Side-chain replacements in a nanobody against a Catenibacterium SIS domain-containing protein

The target was a SIS domain-containing protein from Catenibacterium.

Target sequence: MEHIKSNDYLDRLKKAADLIKGADSFQILGLGVCRDIAKYTARRFCRAGFYCYGIDDVNYPILEVPEGTHSVILIIYNDFYQKVIFDQINRYKSKNYTIIMISLAHIGKFSQLCDLTIYASNGIMKVGQVESGVPMLYTLEKLTDEVIK

Starting nanobody, numbered sequentially along the chain: EVQLLESGGGLVQPGGSLRLSCAASGRTSSLLSMGWFRQAPGKGREFVATIKLYSDSTYYGDSVKGRFTISRDNSKNTAYLQMNSLRAEDTAVYYCAAAKRPNTPVDSEEGYHYWGQGTQVTVSS

The two are predicted to dock like this:
Amino acid sequence: MEHIKSNDYLDRLKKAADLIKGADSFQILGLGVCRDIAKYTARRFCRAGFYCYGIDDVNYPILEVPEGTHSVILIIYNDFYQKVIFDQINRYKSKNYTIIMISLAHIGKFSQLCDLTIYASNGIMKVGQVESGVPMLYTLEKLTDEVIK
Amino acid sequence: EVQLLESGGGLVQPGGSLRLSCAASGRTSSLLSMGWFRQAPGKGREFVATIKLYSDSTYYGDSVKGRFTISRDNSKNTAYLQMNSLRAEDTAVYYCAAAKRPNTPVDSEEGYHYWGQGTQVTVSS
């Protein structure tokens, strides 16, 4: 658990929370198992009175927002669906969204597309490893607490 | 607000190296990226390099790729530009720049909200 106590991890969580609190629009995207985690997290935000849209269908048009607004998308990533995630990031960047990624896996090429990245686990997951959702859930709950406090 | 202060400029021979630093002060937690532009005599400002402070992704102008490296300190308050294999064409005033919002494209001056006063780099024998 040393990673989740590091100054860098905590600084990035606080920065993410500041970006979300300053946003006019906040969405969360996850695929596969991360879809269920994203939907759970979006519901937690909404129950706390902070609207978060959990993206259901990546083929739906991106919501148009008025010029001058601040839009944030939080992408939660576990090394699966890389091509779809890459395509979605580019769609949101073309609409001037702030891109935040929380990952269980090595972010690699996505770092050049994101404004903020956070590793949810102490180690970088490799292909074939059985993943646990606990580090992602812990990170998202800390983020939620930071946003609503 | 944020203030940027460059240092490390000077005179160096062709093929030599120099390291520039840019120290940010004020509300530095608002920053998302720090980078460098340069302006040679009689020319417009040219993009050199940018680092996104919270993703660590780096971007370079075509004329400096492979020779220059941008990095930052752990506190994300200082950006560094390591300049290797310097050429006469690298002679310019180097300006630190910082952005507080996503800026696409990263090589456009309009995407940067804070600027330093510049530091001179001269590559001459």

All structures and effects on binding described here came from computer predictions, and none was measured.

The first design combined S29Q, Y54Q and P102N. In the binder, S29 had made a backbone hydrogen bond to target K15, and P102 had rested on target T98 and D115. Binder Y54 had packed against target K15 and L116 while forming backbone hydrogen bonds with R12 and T117. Predicted affinity fell sharply, and no reliable bound structure emerged. Losing the aromatic ring was a plausible cause, though any of the replacements could have contributed.

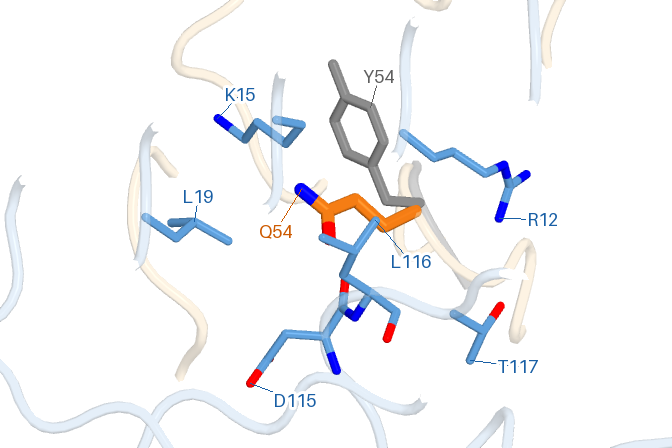
Y54Q laid onto the parent's pose near target R12, K15, L116 and T117, with the old side chain gray, the new one orange and target residues blue. Here and below, any dashes link polar atoms that lie close in one sampled model; the text counts only contacts that most of the models share.

Next came S55G alone, at a CDR2 serine that had hydrogen-bonded to the backbone of target S111 and C114. This design was predicted to bind far more weakly and could not be placed with confidence. Glycine has no side chain and makes a loop more flexible, so the position probably needed some substance to fill the space or hold CDR2 in shape.

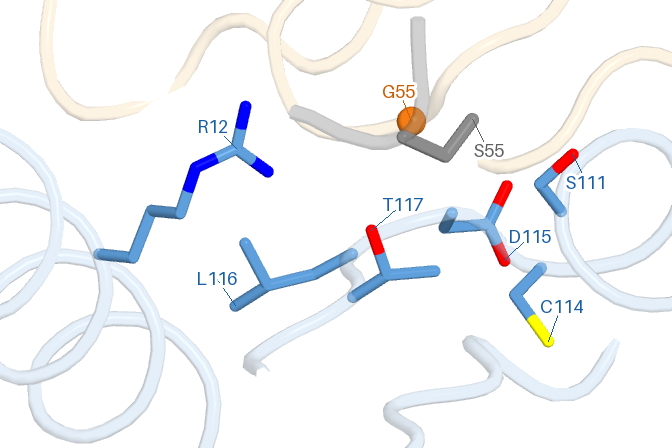
S55G beside target S111, C114 and D115.

Y54V and S57Q replaced the tyrosine lying on target K15 and L116 and a serine that had bonded to the backbone of target S111 and touched Q112. Predicted affinity decreased greatly, leaving no dependable pose. Valine may have been too short to cover the tyrosine's patch, but its effect could not be separated from that of the glutamine.

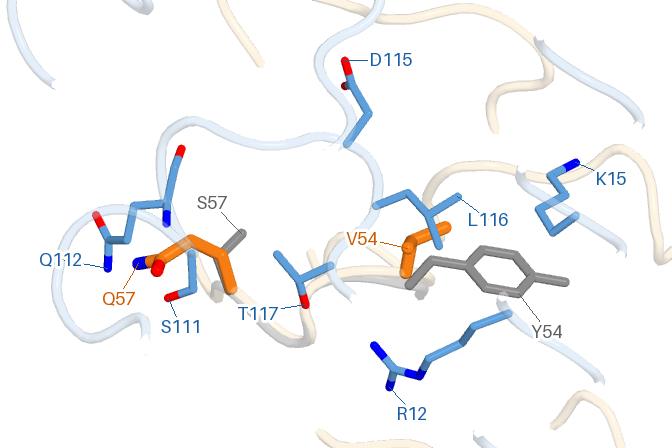
Y54V and S57Q laid onto the parent's pose, with target K15, S111, Q112 and L116.

Another design paired S57H, at the same serine, with R101S, at a CDR3 arginine that had packed on and hydrogen-bonded to target H70. Predicted affinity was essentially unchanged, and the parent sequence was kept. The new histidine bonded to target S111 and lay against S111 and Q112, while binder S101 had no lasting contact. Either both changes mattered little or they offset each other.

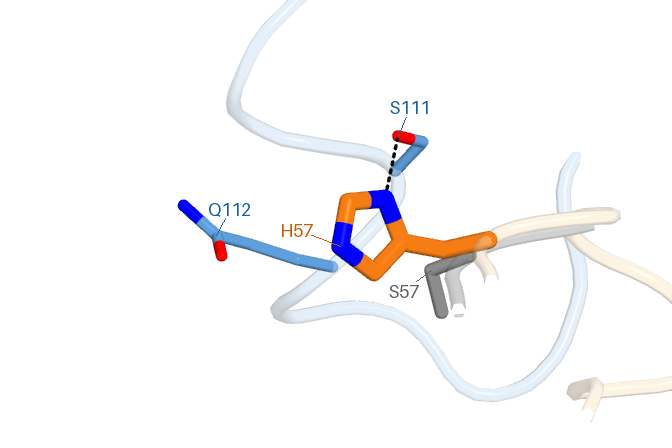
S57H next to target S111 and Q112.

Y59W changed a CDR2 tyrosine that had hydrogen-bonded to the backbone of target Q112. Predicted affinity rose, and this design became the parent sequence. The tryptophan packed against Q112, suggesting that a broad ring served better here than the tyrosine's polar contact. Binder R101 also lost its hydrogen bond to target H70, which therefore seemed dispensable.

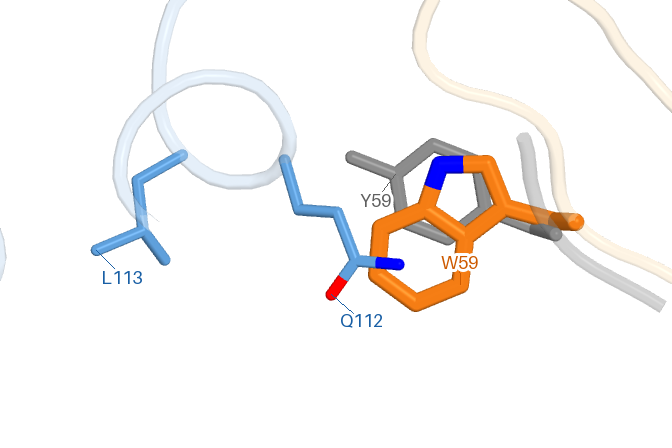
Y59W with target Q112 and L113.

L53M and T104K altered binder residues that had only grazed target R12 and K93, respectively. The pair was expected to reduce affinity and was dropped. Neither new side chain held a steady contact. Elsewhere, binder L31 and K52 gained hydrogen bonds to target K15 and C114, while framework K76 lost its salt bridges to target D8 and D11. Placing a lysine near target K93 may have been unfavorable, but the contacts gave no clear explanation.

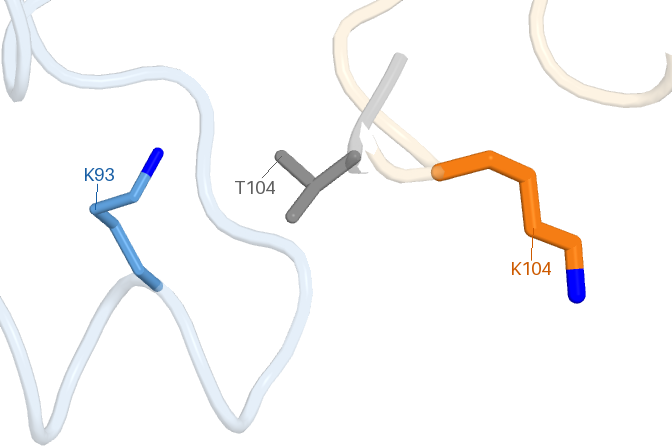
T104K near target K93.

S55G was then tried with R101F. The serine had still been bonded to the backbone of target S111 and C114, and the arginine had only brushed target H70. Predicted affinity fell steeply, with no trustworthy pose. Since the glycine had done the same alone, little could be learned about the phenylalanine.

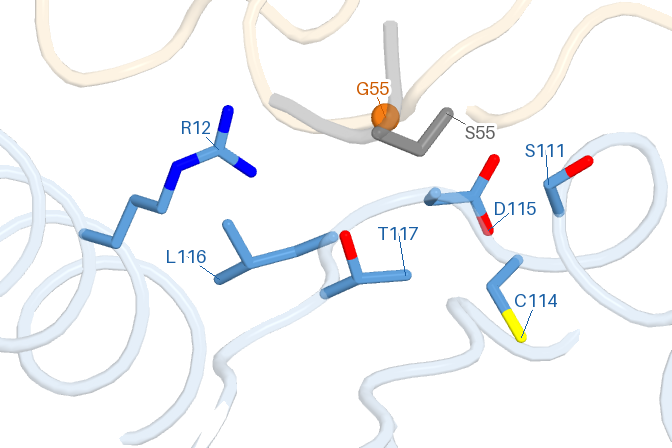
S55G among target R12, S111, C114 and D115.

S55F and P102R replaced that same serine and the CDR3 proline resting on target T98 and D115. The design was predicted to bind much more weakly and found no convincing position on the target. A phenyl ring was probably too bulky so close to the target backbone, and losing the rigid proline may also have loosened CDR3.

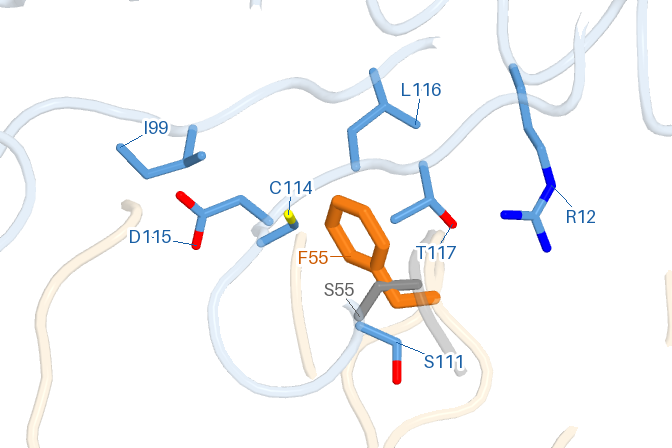
S55F laid onto the parent's pose, with target S111, C114 and D115.

S55A came together with N103S, again removing the hydroxyl that had bonded to target S111 and C114, and changing an asparagine with no regular target contact. Predicted affinity increased, and both replacements entered the parent sequence. Binder A55 packed on target D115, while S103 made no steady contact. Although neither could be credited alone, the serine's hydrogen bonds were evidently not essential when a small side chain remained. Binder L31, K52 and K76 changed contacts just as they had with L53M and T104K, so those shifts did not account for the gain.

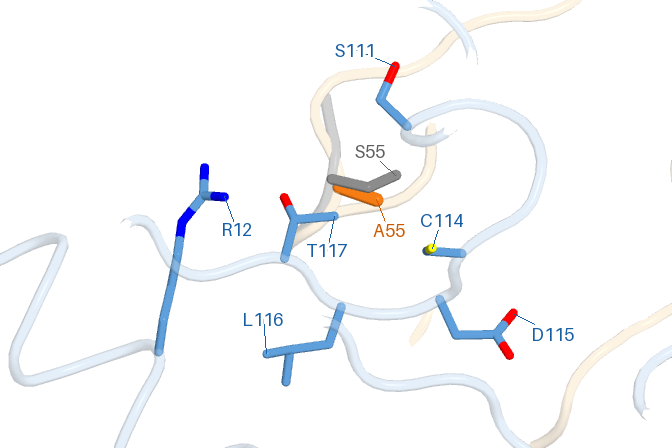
S55A beside target S111, C114 and D115.

The following design carried L31Q, Y54W and T58L. Binder L31 had made a backbone hydrogen bond to target K15, Y54 had covered target K15 and L116, and T58 had lightly touched target Q112. Predicted affinity decreased drastically. With no reliable pose to inspect, this design alone could not show which replacement was responsible.

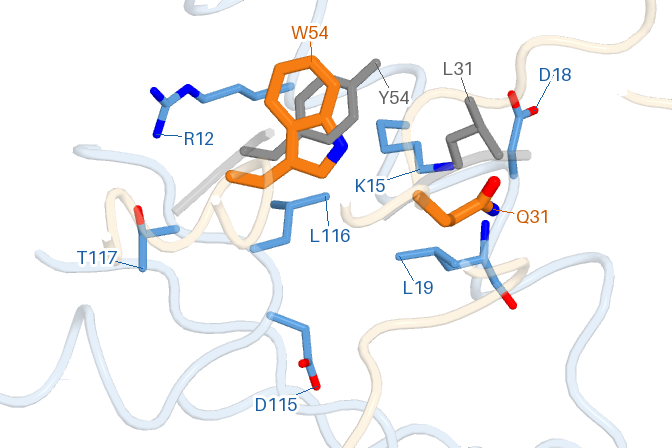
Y54W and L31Q laid onto the parent's pose, with target R12, K15, L19 and L116.

L32F, P102Y and T104I replaced a CDR1 leucine packed on target L19, the proline on target T98 and D115, and a threonine with no stable contact. Together they were expected to reduce affinity greatly, and the binding position became uncertain. Larger rings may have crowded places that leucine and proline already fitted.

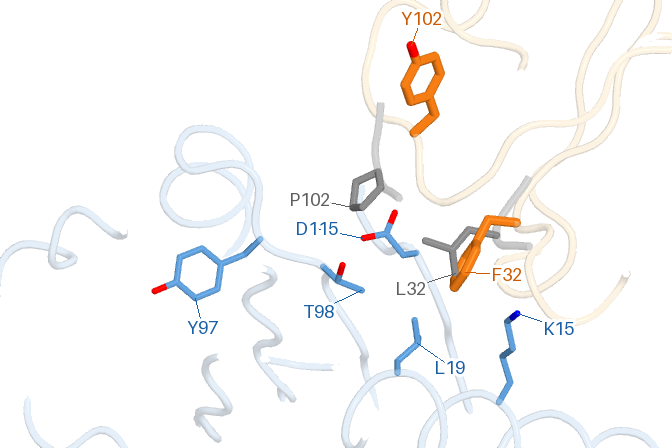
L32F and P102Y with target L19, Y97, T98 and D115.

Y54W was also tested with A99P. The tyrosine had lain on target K15 and L116, and the CDR3 alanine had made no sustained contact. This design was predicted to bind more tightly and became the parent sequence. Binder W54 spread across target D11, R12, K15 and L116, keeping backbone hydrogen bonds to R12 and T117. Binder L32 gained packing on target D115 as P102 lost it, and R101 left target H70. The larger ring plausibly covered more of the nonpolar stems of the charged target side chains, although P99, which had no steady contact, may have helped by stiffening CDR3. The earlier loss with Y54W now pointed toward L31Q or T58L.

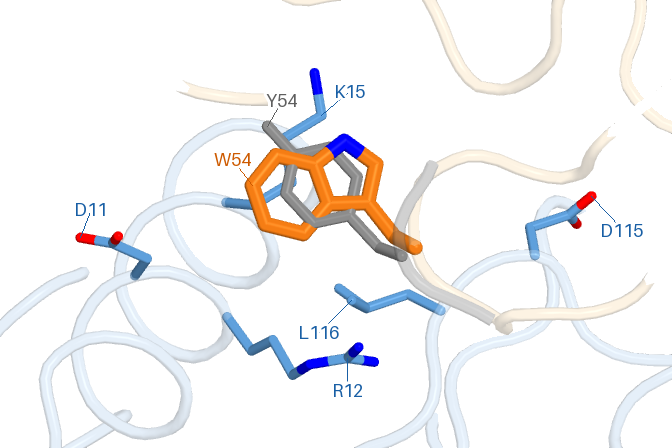
Y54W against target D11, R12, K15 and L116.

S30R, W54D and W59Y changed a serine that had just reached target K15, the tryptophan spanning target D11, R12, K15 and L116, and the tryptophan on target Q112. Predicted affinity fell heavily, and no credible pose remained. Aspartate might seem suited to the nearby arginine and lysine, but it probably could not make up for the lost packing. The reversal of Y59W and the added positive charge near target K15 may also have hurt.

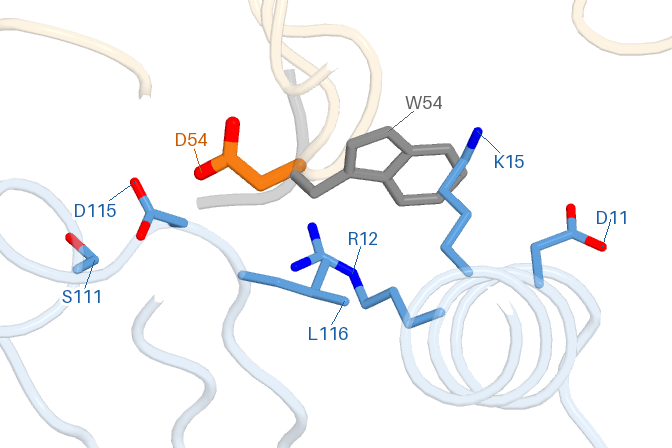
W54D with target D11, R12, K15 and L116.

K52G and W54F were made together. Binder K52 had formed a salt bridge with target D115 and hydrogen bonds to the backbone of Q112 and C114, despite lying near the positive K93. Binder W54 had supplied both packing and backbone bonds. Predicted affinity decreased markedly. The pose shifted, G52 had no steady contact, and F54 packed on the same target residues as tryptophan but without the bonds to R12 and T117. Binder L31, L32 and S57 also lost contacts, while L53 settled on target K15. Removing the lysine may have released an anchor for CDR2, though the smaller ring could have shared the blame.

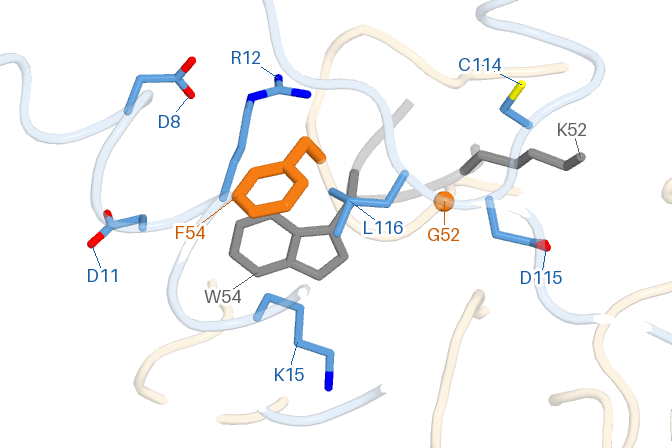
W54F and K52G with target R12, K15, C114, D115 and L116.

D56E, S57R and P102L replaced an aspartate salt-bridged to target R12, the serine contacting target S111 and Q112, and the proline, by then packed on target N96, Y97 and T98. The design was predicted to bind far more weakly. Binder E56 touched target S111 and formed no salt bridge, R57 kept only the packing on Q112, and L102 reached only N96. Binder S29 gained a contact with target D18. The longer side chains apparently fitted less well than the compact originals, even where the charge was preserved.

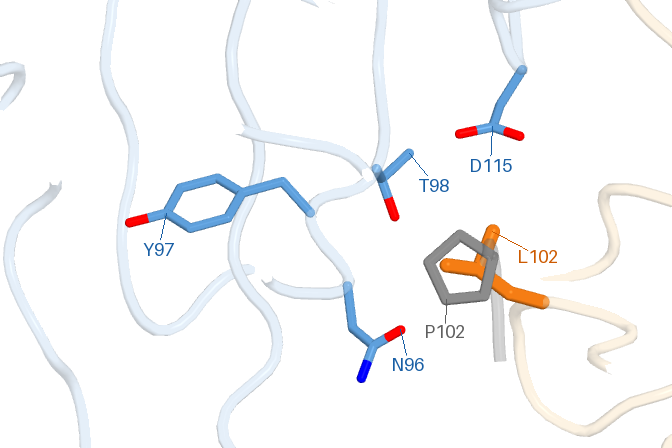
P102L near target N96, Y97 and T98.

Another design combined S29L, L31I and A55S. Both CDR1 residues had made backbone hydrogen bonds to target K15, and the alanine had packed on target D115. Predicted affinity rose, making this the parent sequence. Binder L29 kept its backbone bond and added packing on target D18 and L19, whereas I31 had no steady contact. The restored S55 bonded again to the backbone of target S111 and C114, and binder S57 gained hydrogen bonds to S111 and Q112. Nonpolar cover on the target helix and a richer polar network were both plausible contributors.

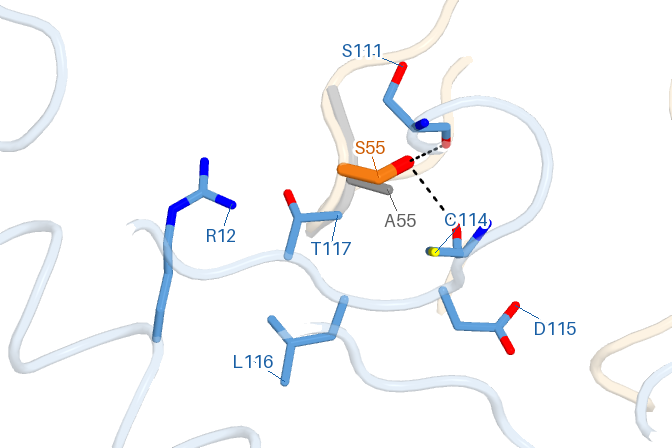
A55S with target S111, C114 and D115.

L29F, S55R and S103T changed the leucine on target D18 and L19, the serine against target S111 and C114, and a CDR3 serine that by then hydrogen-bonded to target N96 and the backbone of K93. They were expected to reduce affinity severely, and no confident placement was found. Arginine was probably too large for position 55, as phenylalanine had seemed to be, but it was not tested alone.

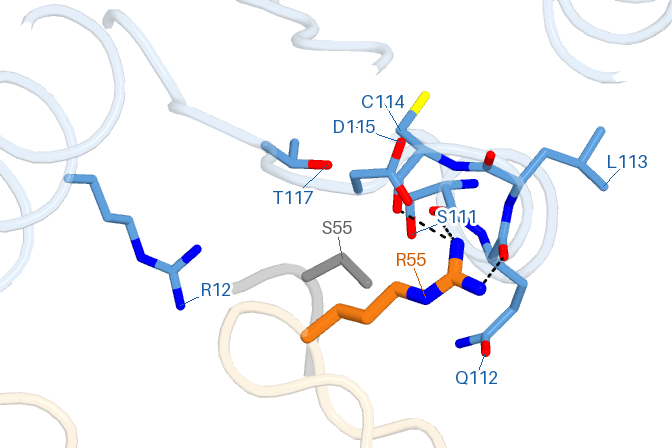
S55R with target R12, S111, C114 and D115.

The best design overall was the one produced by S29L, L31I and A55S. It differed from the start by S29L, L31I, Y54W, Y59W, A99P and N103S, had a confidently modelled interface, and was predicted to bind far more tightly than the starting nanobody.

Final sequence: EVQLLESGGGLVQPGGSLRLSCAASGRTLSILSMGWFRQAPGKGREFVATIKLWSDSTWYGDSVKGRFTISRDNSKNTAYLQMNSLRAEDTAVYYCAAPKRPSTPVDSEEGYHYWGQGTQVTVSS

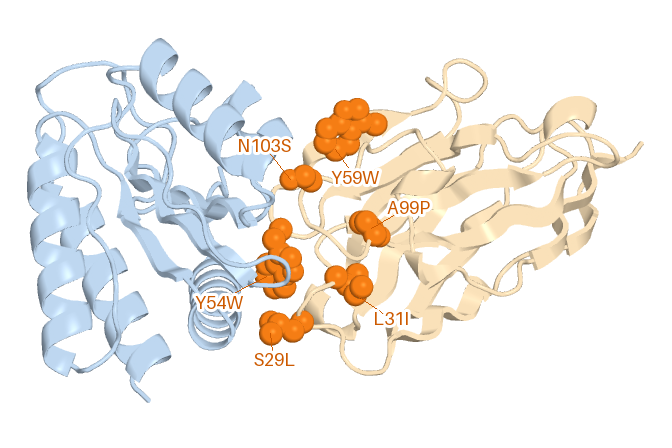
The whole final complex, with the target pale blue, the binder pale orange and the side chains that differ from the start as orange spheres.

For this target, the predictions favored an interface centered on CDR2. Binder position 54 suited a large aromatic side chain over target D11, R12, K15 and L116, with its backbone paired to T117, and position 59 suited tryptophan against target Q112. Position 55 called for serine or alanine beside target S111 and C114. The best design also kept K52 and S57 bonded to the target backbone and D56 paired with target R12. Around this core, it placed leucines at 29 and 32 on target L19, proline at 102 on target T98, and serine at 103 by target K93 and N96, while the contact between binder R101 and target H70 appeared unnecessary.

The predictions argued most directly against glycine at binder position 55. Bulky residues there, nonaromatic residues at 54, removal of K52 and replacement of P102 also accompanied large predicted losses, although each was seen only alongside other replacements.